Replacements in a minibinder against an Lrp/AsnC family regulator

The target is an Lrp/AsnC family transcriptional regulator from Pseudomonadota.

Target sequence: MELDRTDHRILKVLQLDGRISNRDLAERVALSPSACLKRVKRLEQTGVICRYLAELDLGRVRNSVTVFAEVTLKRHQVADFVAFEAELAAIPEVIEACQISGRFDFLVTFVCRDIDHYRELSDGLLDSGSGVSTIASNIRMKVSKAFAGYPLA

Starting binder: GLDDLSPRQREDAKAAFLLVQELLRRWAAWFGEPPPPEEAREAYVRVISFVGGISRDEAAEVLAEELAR

Here is the predicted structure of the unmutated complex.
């Protein structure tokens, strides 16, 4: 299935306003309500739209610290990567992680109550026998630009 | 054997199998080909043993059982 220009217009709006009514969305993309609904349903059913989430201002919810951890493994076989990923899956404070093609193996984002909580978790990874060689920790300071949607043409 | 595992160990071992299966699927999707079979097997055994709290020999038996389904 190939996306057309109208699909891109729908996605551009929805990624920033997932609670927009179908009526308002249809008006903004110059479609009838029925044609708009059909397109949105298809985008959902095909997985182009995978889910709707609320973006939180976590600082208004609780105290927290965000840390970007640069993780290097001791060995670089598939089993080493998969075992590390499985370990991360068990840590709710890890909110995302990805394998990196650069100087280290994984960039792991932690959201913890405080620095002591982060150190407990990172020390646990180093001590787990999971194959972690080093962790370089980068405490997130000022957010200079927040996520504002993907650049859809 | 597998008769020696507690119900909790069996549940956790199966969850670990399913987790690794999904992780290997994502690996293959990203890299365009499945990993070498011996590395895939090592990933299963290692994670099933770790998550299930069971020996590597027991994890290998769980893996064989799940693959036979």
């Amino acid at each position: 299935m190939e996306l057309d220009r109208t699909d891109h217009r729908i996605l551009k709006v929805l990624q920033l306003d997932g609670r927009i009514s179908n009526r308002d969305l249809a008006e903004r993309v110059a479609l009838s309500p029925s044609a708009c609904l059909k397109r949105v349903k298809r985008l959902e059913q095909t997985g182009v739209i995978c889910r709707y989430l609320a973006e939180l201002d976590l600082g208004r919810v609780r105290n927290s610290v965000t840390v970007f951890a640069e993780v290097t493994l001791k060995r670089h076989q598939v089993a080493d990567f998969v075992a590390f990923e499985a370990e991360l899956a068990a840590i709710p404070e890890v909110i995302e992680a990805c394998q990196i093609s650069g100087r280290f193996d994984f960039l792991v984002t932690f959201v913890c109550r405080d620095i002591d909580h982060y150190r407990e978790l990172s020390d646990g990874l180093l001590d787990s026998g999971s194959g972690v060689s080093t962790i370089a920790s980068n405490i997130r300071m000022k957010v200079s630009k927040a996520f504002a949607g993907y650049p859809l043409a | 054997g597998l008769d020696d595992l507690s119900p909790r160990q069996r549940e956790d071992a199966k969850a670990a199998f399913l987790l690794v299966q999904e992780l290997l699927r994502r690996w293959a999707a990203w890299f365009g080909e499945p990993p070498p079979p011996e590395e895939a097997r090592e990933a299963y055994v290692r994670v099933i043993s770790f998550v299930g709290g069971i020996s590597r020999d027991e994890a290998a038996e769980v893996l064989a059982e799940e693959l036979a389904r």

Nothing here was measured: all structures and outcomes are computed predictions.

Design 1. Problem: The starting binder is the current lead. What does L23R+R46L do to it? Solution: The pair is predicted to be very harmful. Binder Leu23, in the first helix, rested on target Val82, Glu85 and Ala86, while Arg46, in the second, formed a salt bridge with target Asp80. Leucine cannot make that bridge, but the variant has no reliable placement, and either replacement could be responsible.

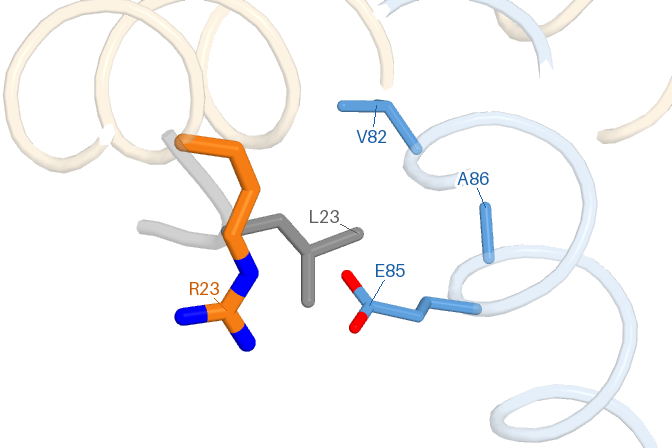
L23R (old side chain gray, new orange) beside target Val82, Glu85 and Ala86 (blue). The close-ups each come from a single predicted structure, whose polar contacts are dashed; some don't hold up in repeat predictions, and the text doesn't count them.

Design 2. Problem: How does L24V+E39L compare with the current lead? Solution: It is predicted to destabilize the complex severely. Binder Leu24 only grazed target Val78 and Val82, whereas Glu39, in the second helix, hydrogen-bonded to the Val78 backbone. A leucine side chain cannot form that bond, which may contribute to the uncertain binding position.

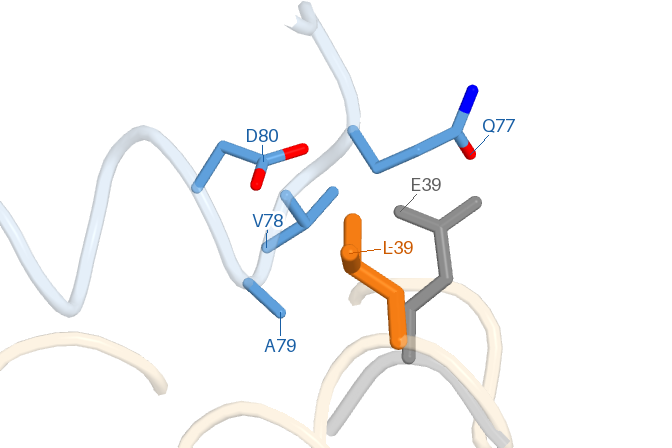
E39L laid onto the earlier pose, with target Gln77, Val78, Ala79 and Asp80.

Design 3. Problem: What follows from K14H+L24V, both in the first helix? Solution: The prediction is harmful. Binder Lys14 had no consistent target contact and Leu24 only marginal ones, so the contacts do not explain why the model no longer settles on a complex.

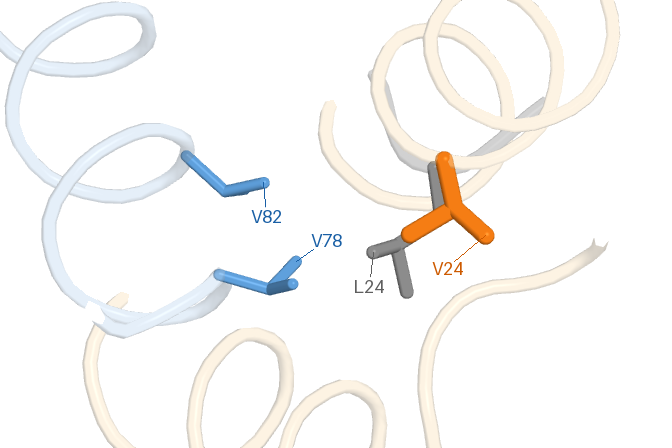
L24V near target Val78 and Val82.

Design 4. Problem: What is the effect of E39K alone? Solution: This charge reversal is predicted to destabilize the complex, whose geometry becomes uncertain. Binder Glu39 lay against target Gln77 and Val78. Its carboxylate can accept a hydrogen bond from a backbone amide, and the loss probably matters because lysine, like leucine, cannot do so.

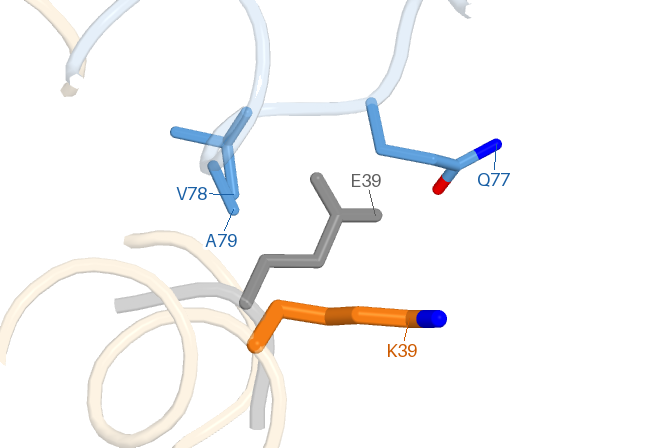
E39K with target Gln77, Val78 and Ala79.

Design 5. Problem: How does A43E fare in the second helix? Solution: It is predicted to be strongly harmful. Binder Ala43 fitted against target Ala79 and Val82. No dependable arrangement emerges with glutamate, probably because a longer, charged side chain suits this close, nonpolar contact poorly.

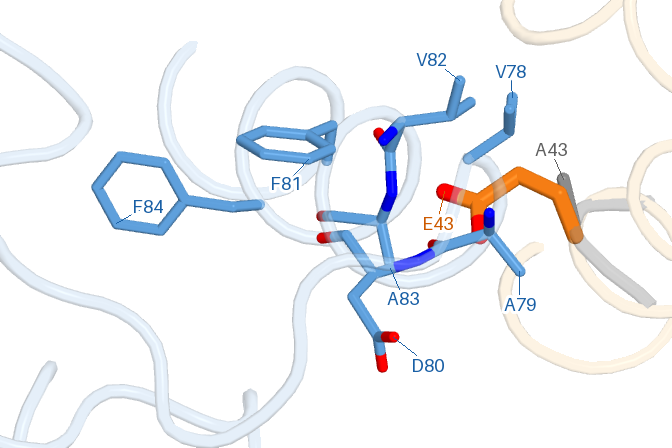
A43E superimposed on the earlier pose, with target Ala79, Val82 and Ala83.

Design 6. Problem: What happens with L19P+P35K? Solution: A large destabilization is predicted. Binder Leu19 covered target Ala86 and Ala89, and Pro35, in the loop between the helices, touched target Val78. Proline may distort the first helix, and lysine may loosen the loop, but the model finds no clear complex in which to check either idea.

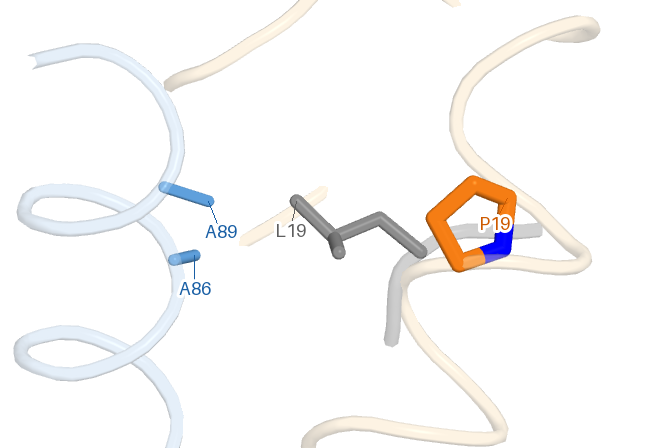
L19P laid onto the earlier pose, with target Ala86 and Ala89.

Design 7. Problem: What does F50K do in the second helix? Solution: It is predicted to be helpful and becomes the current lead. Binder Phe50 had no lasting contact with the target. Lys50 forms a salt bridge with target Glu87 and a hydrogen bond to the target's Ser128 backbone, so the gain likely comes from a flexible, positive side chain reaching polar partners.

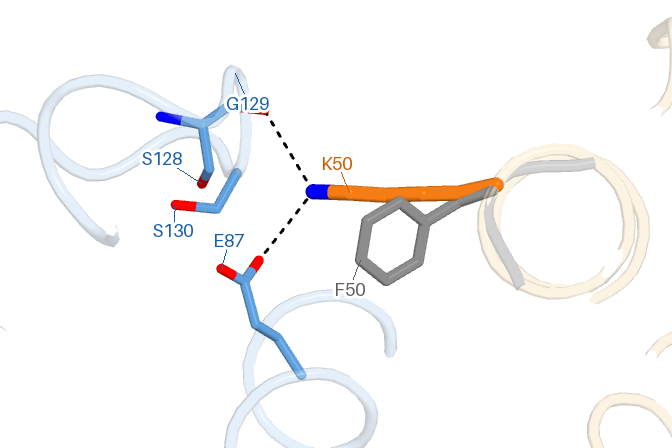
F50K with target Glu87, Ser128, Gly129 and Ser130.

Design 8. Problem: How does adding L23A+F31N change the current lead? Solution: The pair is predicted to stabilize the complex, and both replacements are kept. Of the target residues Leu23 touched, Ala23 retains only Ala86, and Asn31 drops Phe31's faint contact with target Gln99. Binder Leu19 gains target Ala90, Val20 shifts from target Val82 to Ala86, and Leu24 settles onto Val82, while Trp27 and Pro35 lose target Phe81 and Val78, respectively. A smaller residue at 23 may let the helix reseat, though neither replacement can be credited alone.

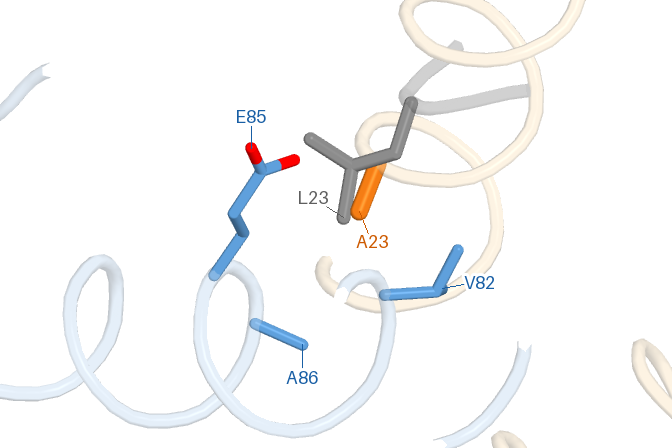
L23A with target Val82, Glu85 and Ala86.

Design 9. Problem: What is the result of L19F+L24F? Solution: Prediction marks it as very harmful, with no trustworthy placement. Binder Leu19 spanned target Ala86, Ala89 and Ala90, and Leu24 met target Val82. Phenylalanine is also hydrophobic, so the trouble may be the shape of one or both rigid rings.

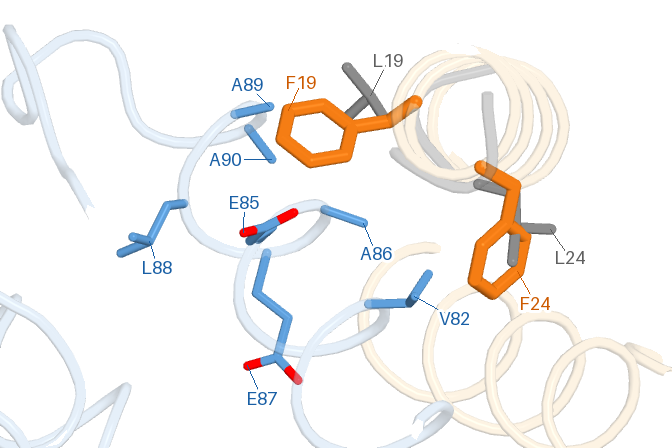
L19F+L24F overlaid on the earlier pose, with target Val82, Ala86, Ala89 and Ala90.

Design 10. Problem: What does W27R do in the first helix? Solution: It is predicted to destabilize the complex greatly. Binder Trp27 covered target Val78 and Val82. The model cannot place the variant with confidence, probably because charged arginine is a poor substitute for a broad ring over two valines.

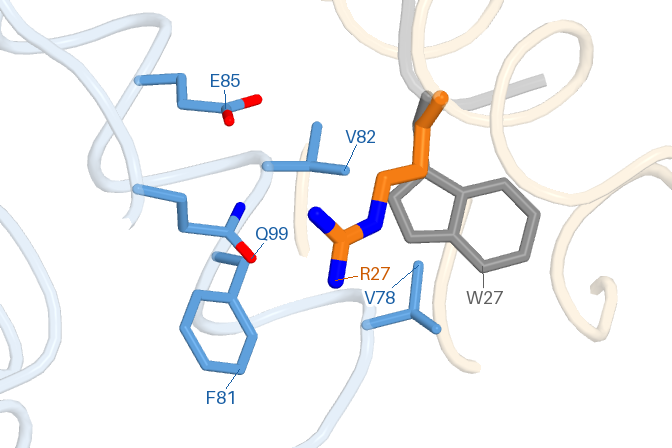
W27R with target Val78, Phe81, Val82 and Glu85.

Design 11. Problem: How does V20Q+R46W compare? Solution: The predicted effect is strongly harmful, leaving the binding position unresolved. Binder Val20 made a nonpolar contact with target Ala86, and Arg46 paired with target Asp80. Glutamine brings polarity to the first site and tryptophan removes the charge from the second; either could matter.

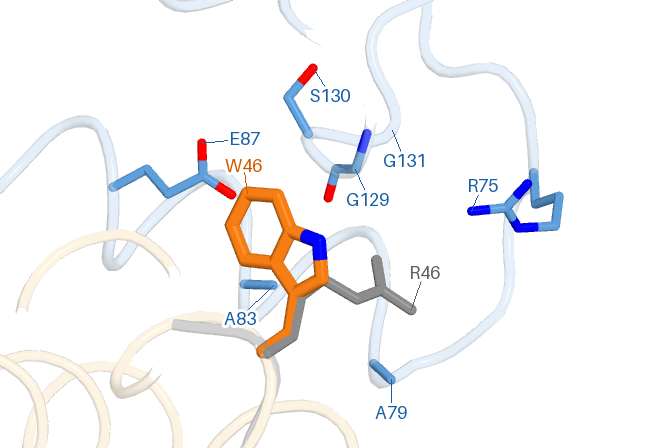
R46W laid onto the earlier pose, with target Arg75, Ala79, Ala83 and Glu87.

Design 12. Problem: What follows from A43V+R46Q? Solution: Severe destabilization is predicted, without a well-defined complex. Valine may crowd target Ala79 and Val82, where binder Ala43 fitted. Neutral glutamine relieves the like-charge contact between binder Arg46 and target Arg75 but forfeits the Asp80 salt bridge. The two effects cannot be separated.

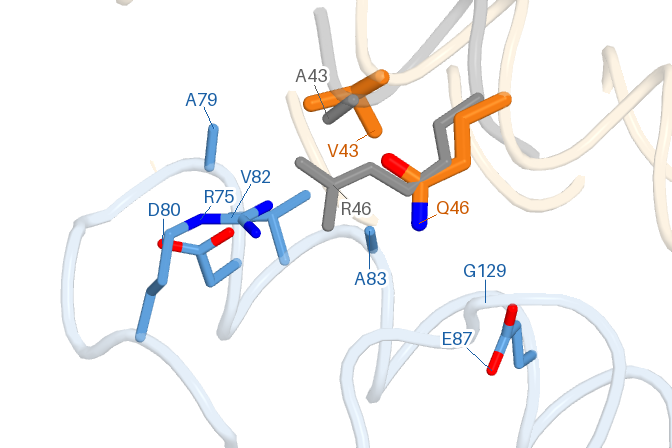
A43V+R46Q with target Arg75, Ala79, Asp80 and Val82.

Design 13. Problem: What is the effect of E39R? Solution: Arginine is predicted to be very harmful, and the binder's position becomes doubtful. In the current lead, Glu39 touches target Val78 and Ala79 and hydrogen-bonds to the Ala79 backbone. Arginine donates hydrogen bonds, again suggesting that this site needs an acceptor.

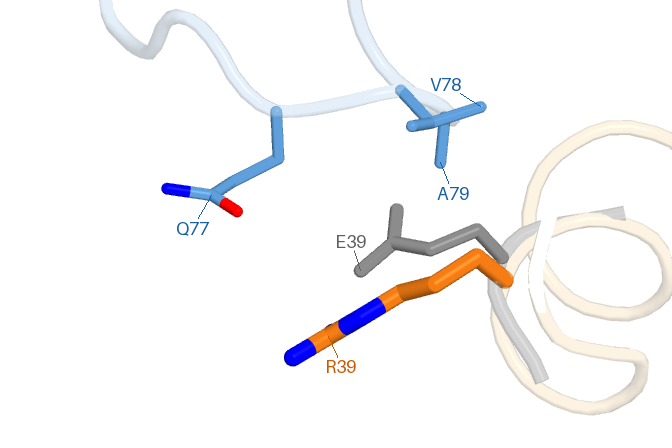
E39R with target Gln77, Val78 and Ala79.

Design 14. Problem: How does K50E fare? Solution: It is predicted to destabilize the complex. Binder Lys50 bridged to target Glu87 and, in the current lead, hydrogen-bonded to the target's Gly124 backbone. Glu50 touches target Gly129 but loses both bonds and sits near Glu87, so attraction has likely become repulsion.

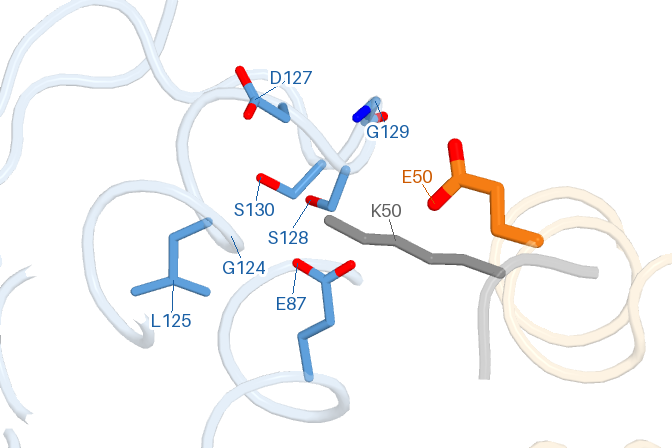
K50E with target Glu87, Gly124 and Gly129.

Design 15. Problem: What happens with L19D+E39K? Solution: The combination is predicted to be strongly harmful and yields no credible placement. Aspartate puts a charge where binder Leu19 covered target Ala86, Ala89 and Ala90, and lysine displaces Glu39 from its backbone hydrogen bond. E39K alone was harmful on an earlier lead, so the share due to L19D is unclear.

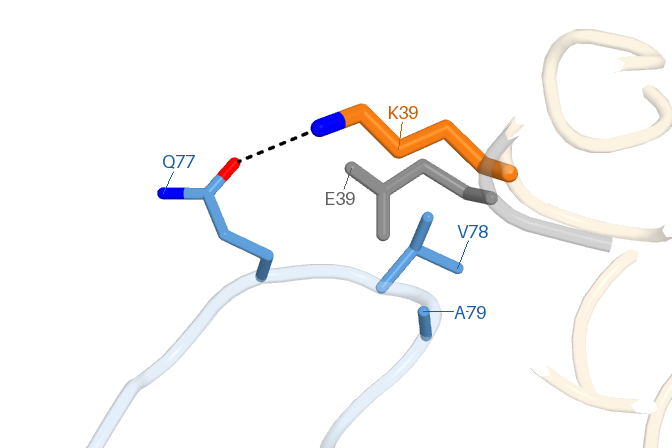
E39K beside target Gln77, Val78 and Ala79.

Design 16. Problem: What does V51L do in the second helix? Solution: It is predicted to stabilize the complex and joins the current lead. Binder Val51 made no regular target contact, while Leu51 just reaches target Ala90. That light touch hardly explains the gain; leucine's greater preference for helices may contribute.

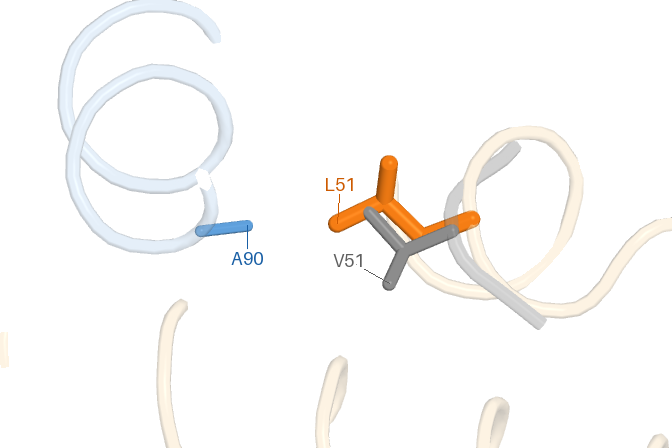
V51L near target Ala90.

Design 17. Problem: How does V20A+L51M compare with the current lead? Solution: It is predicted to be harmful, so the lead stands. Binder Val20 sat firmly on target Ala86, whereas Ala20 only brushes target Val82 and Ala86. Met51 grazes Ala86 as well as the Ala90 that Leu51 reached. Binder Leu19, Pro36 and Glu39 lose contact with target Ala86, Val78 and Ala79, respectively. The interface appears to loosen, though either replacement might be the cause.

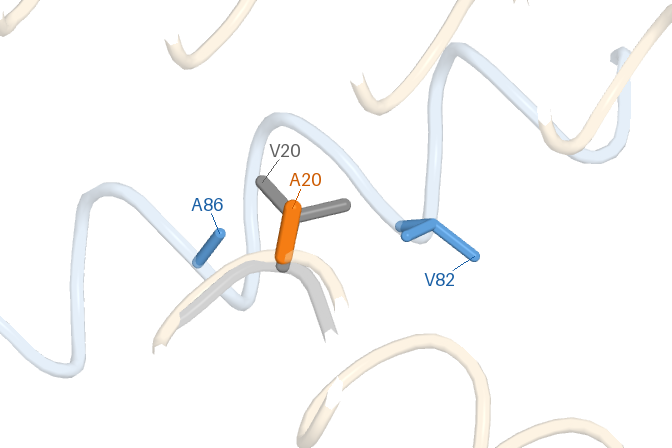
V20A with target Val82 and Ala86.

The best overall is design 16, carrying L23A+F31N+F50K+V51L. Its interface is modelled with confidence, and it is predicted to be far more stable in complex than the starting binder.

Final binder: GLDDLSPRQREDAKAAFLLVQEALRRWAAWNGEPPPPEEAREAYVRVISKLGGISRDEAAEVLAEELAR

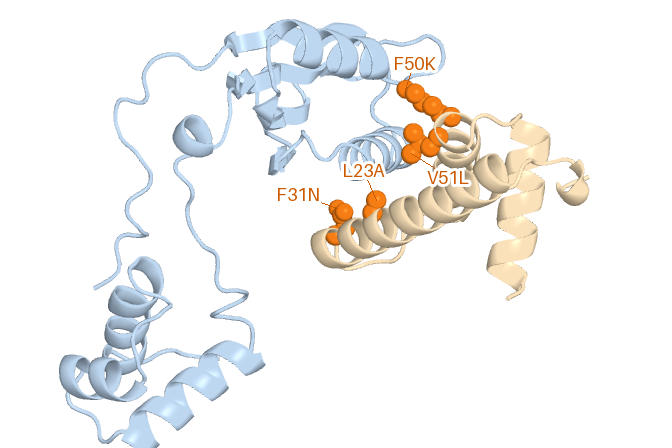
The final complex, with the target pale blue, the binder pale orange and side chains that differ from the start as orange spheres.

The predictions favor a close nonpolar fit along the target helix from Val78 to Ala90. On the binder, that means a broad ring at Trp27, a small side chain at Ala43, and aliphatic ones at Leu19, Val20, Leu24 and Val47, the last never varied. Alanine at 23 and leucine at 51 also suit the modelled complex. Around this core, the predictions favor an acceptor at Glu39 for the target backbone, and positive charges at Arg46 and Lys50 for target Asp80 and Glu87.

Single replacements argue against positive charge at 27 or 39 and negative charge at 43 or 50. Paired replacements argue, less certainly, against proline or aspartate at 19, rings at 19 and 24, shrinking or adding polarity to Val20, and removing the charge at 46.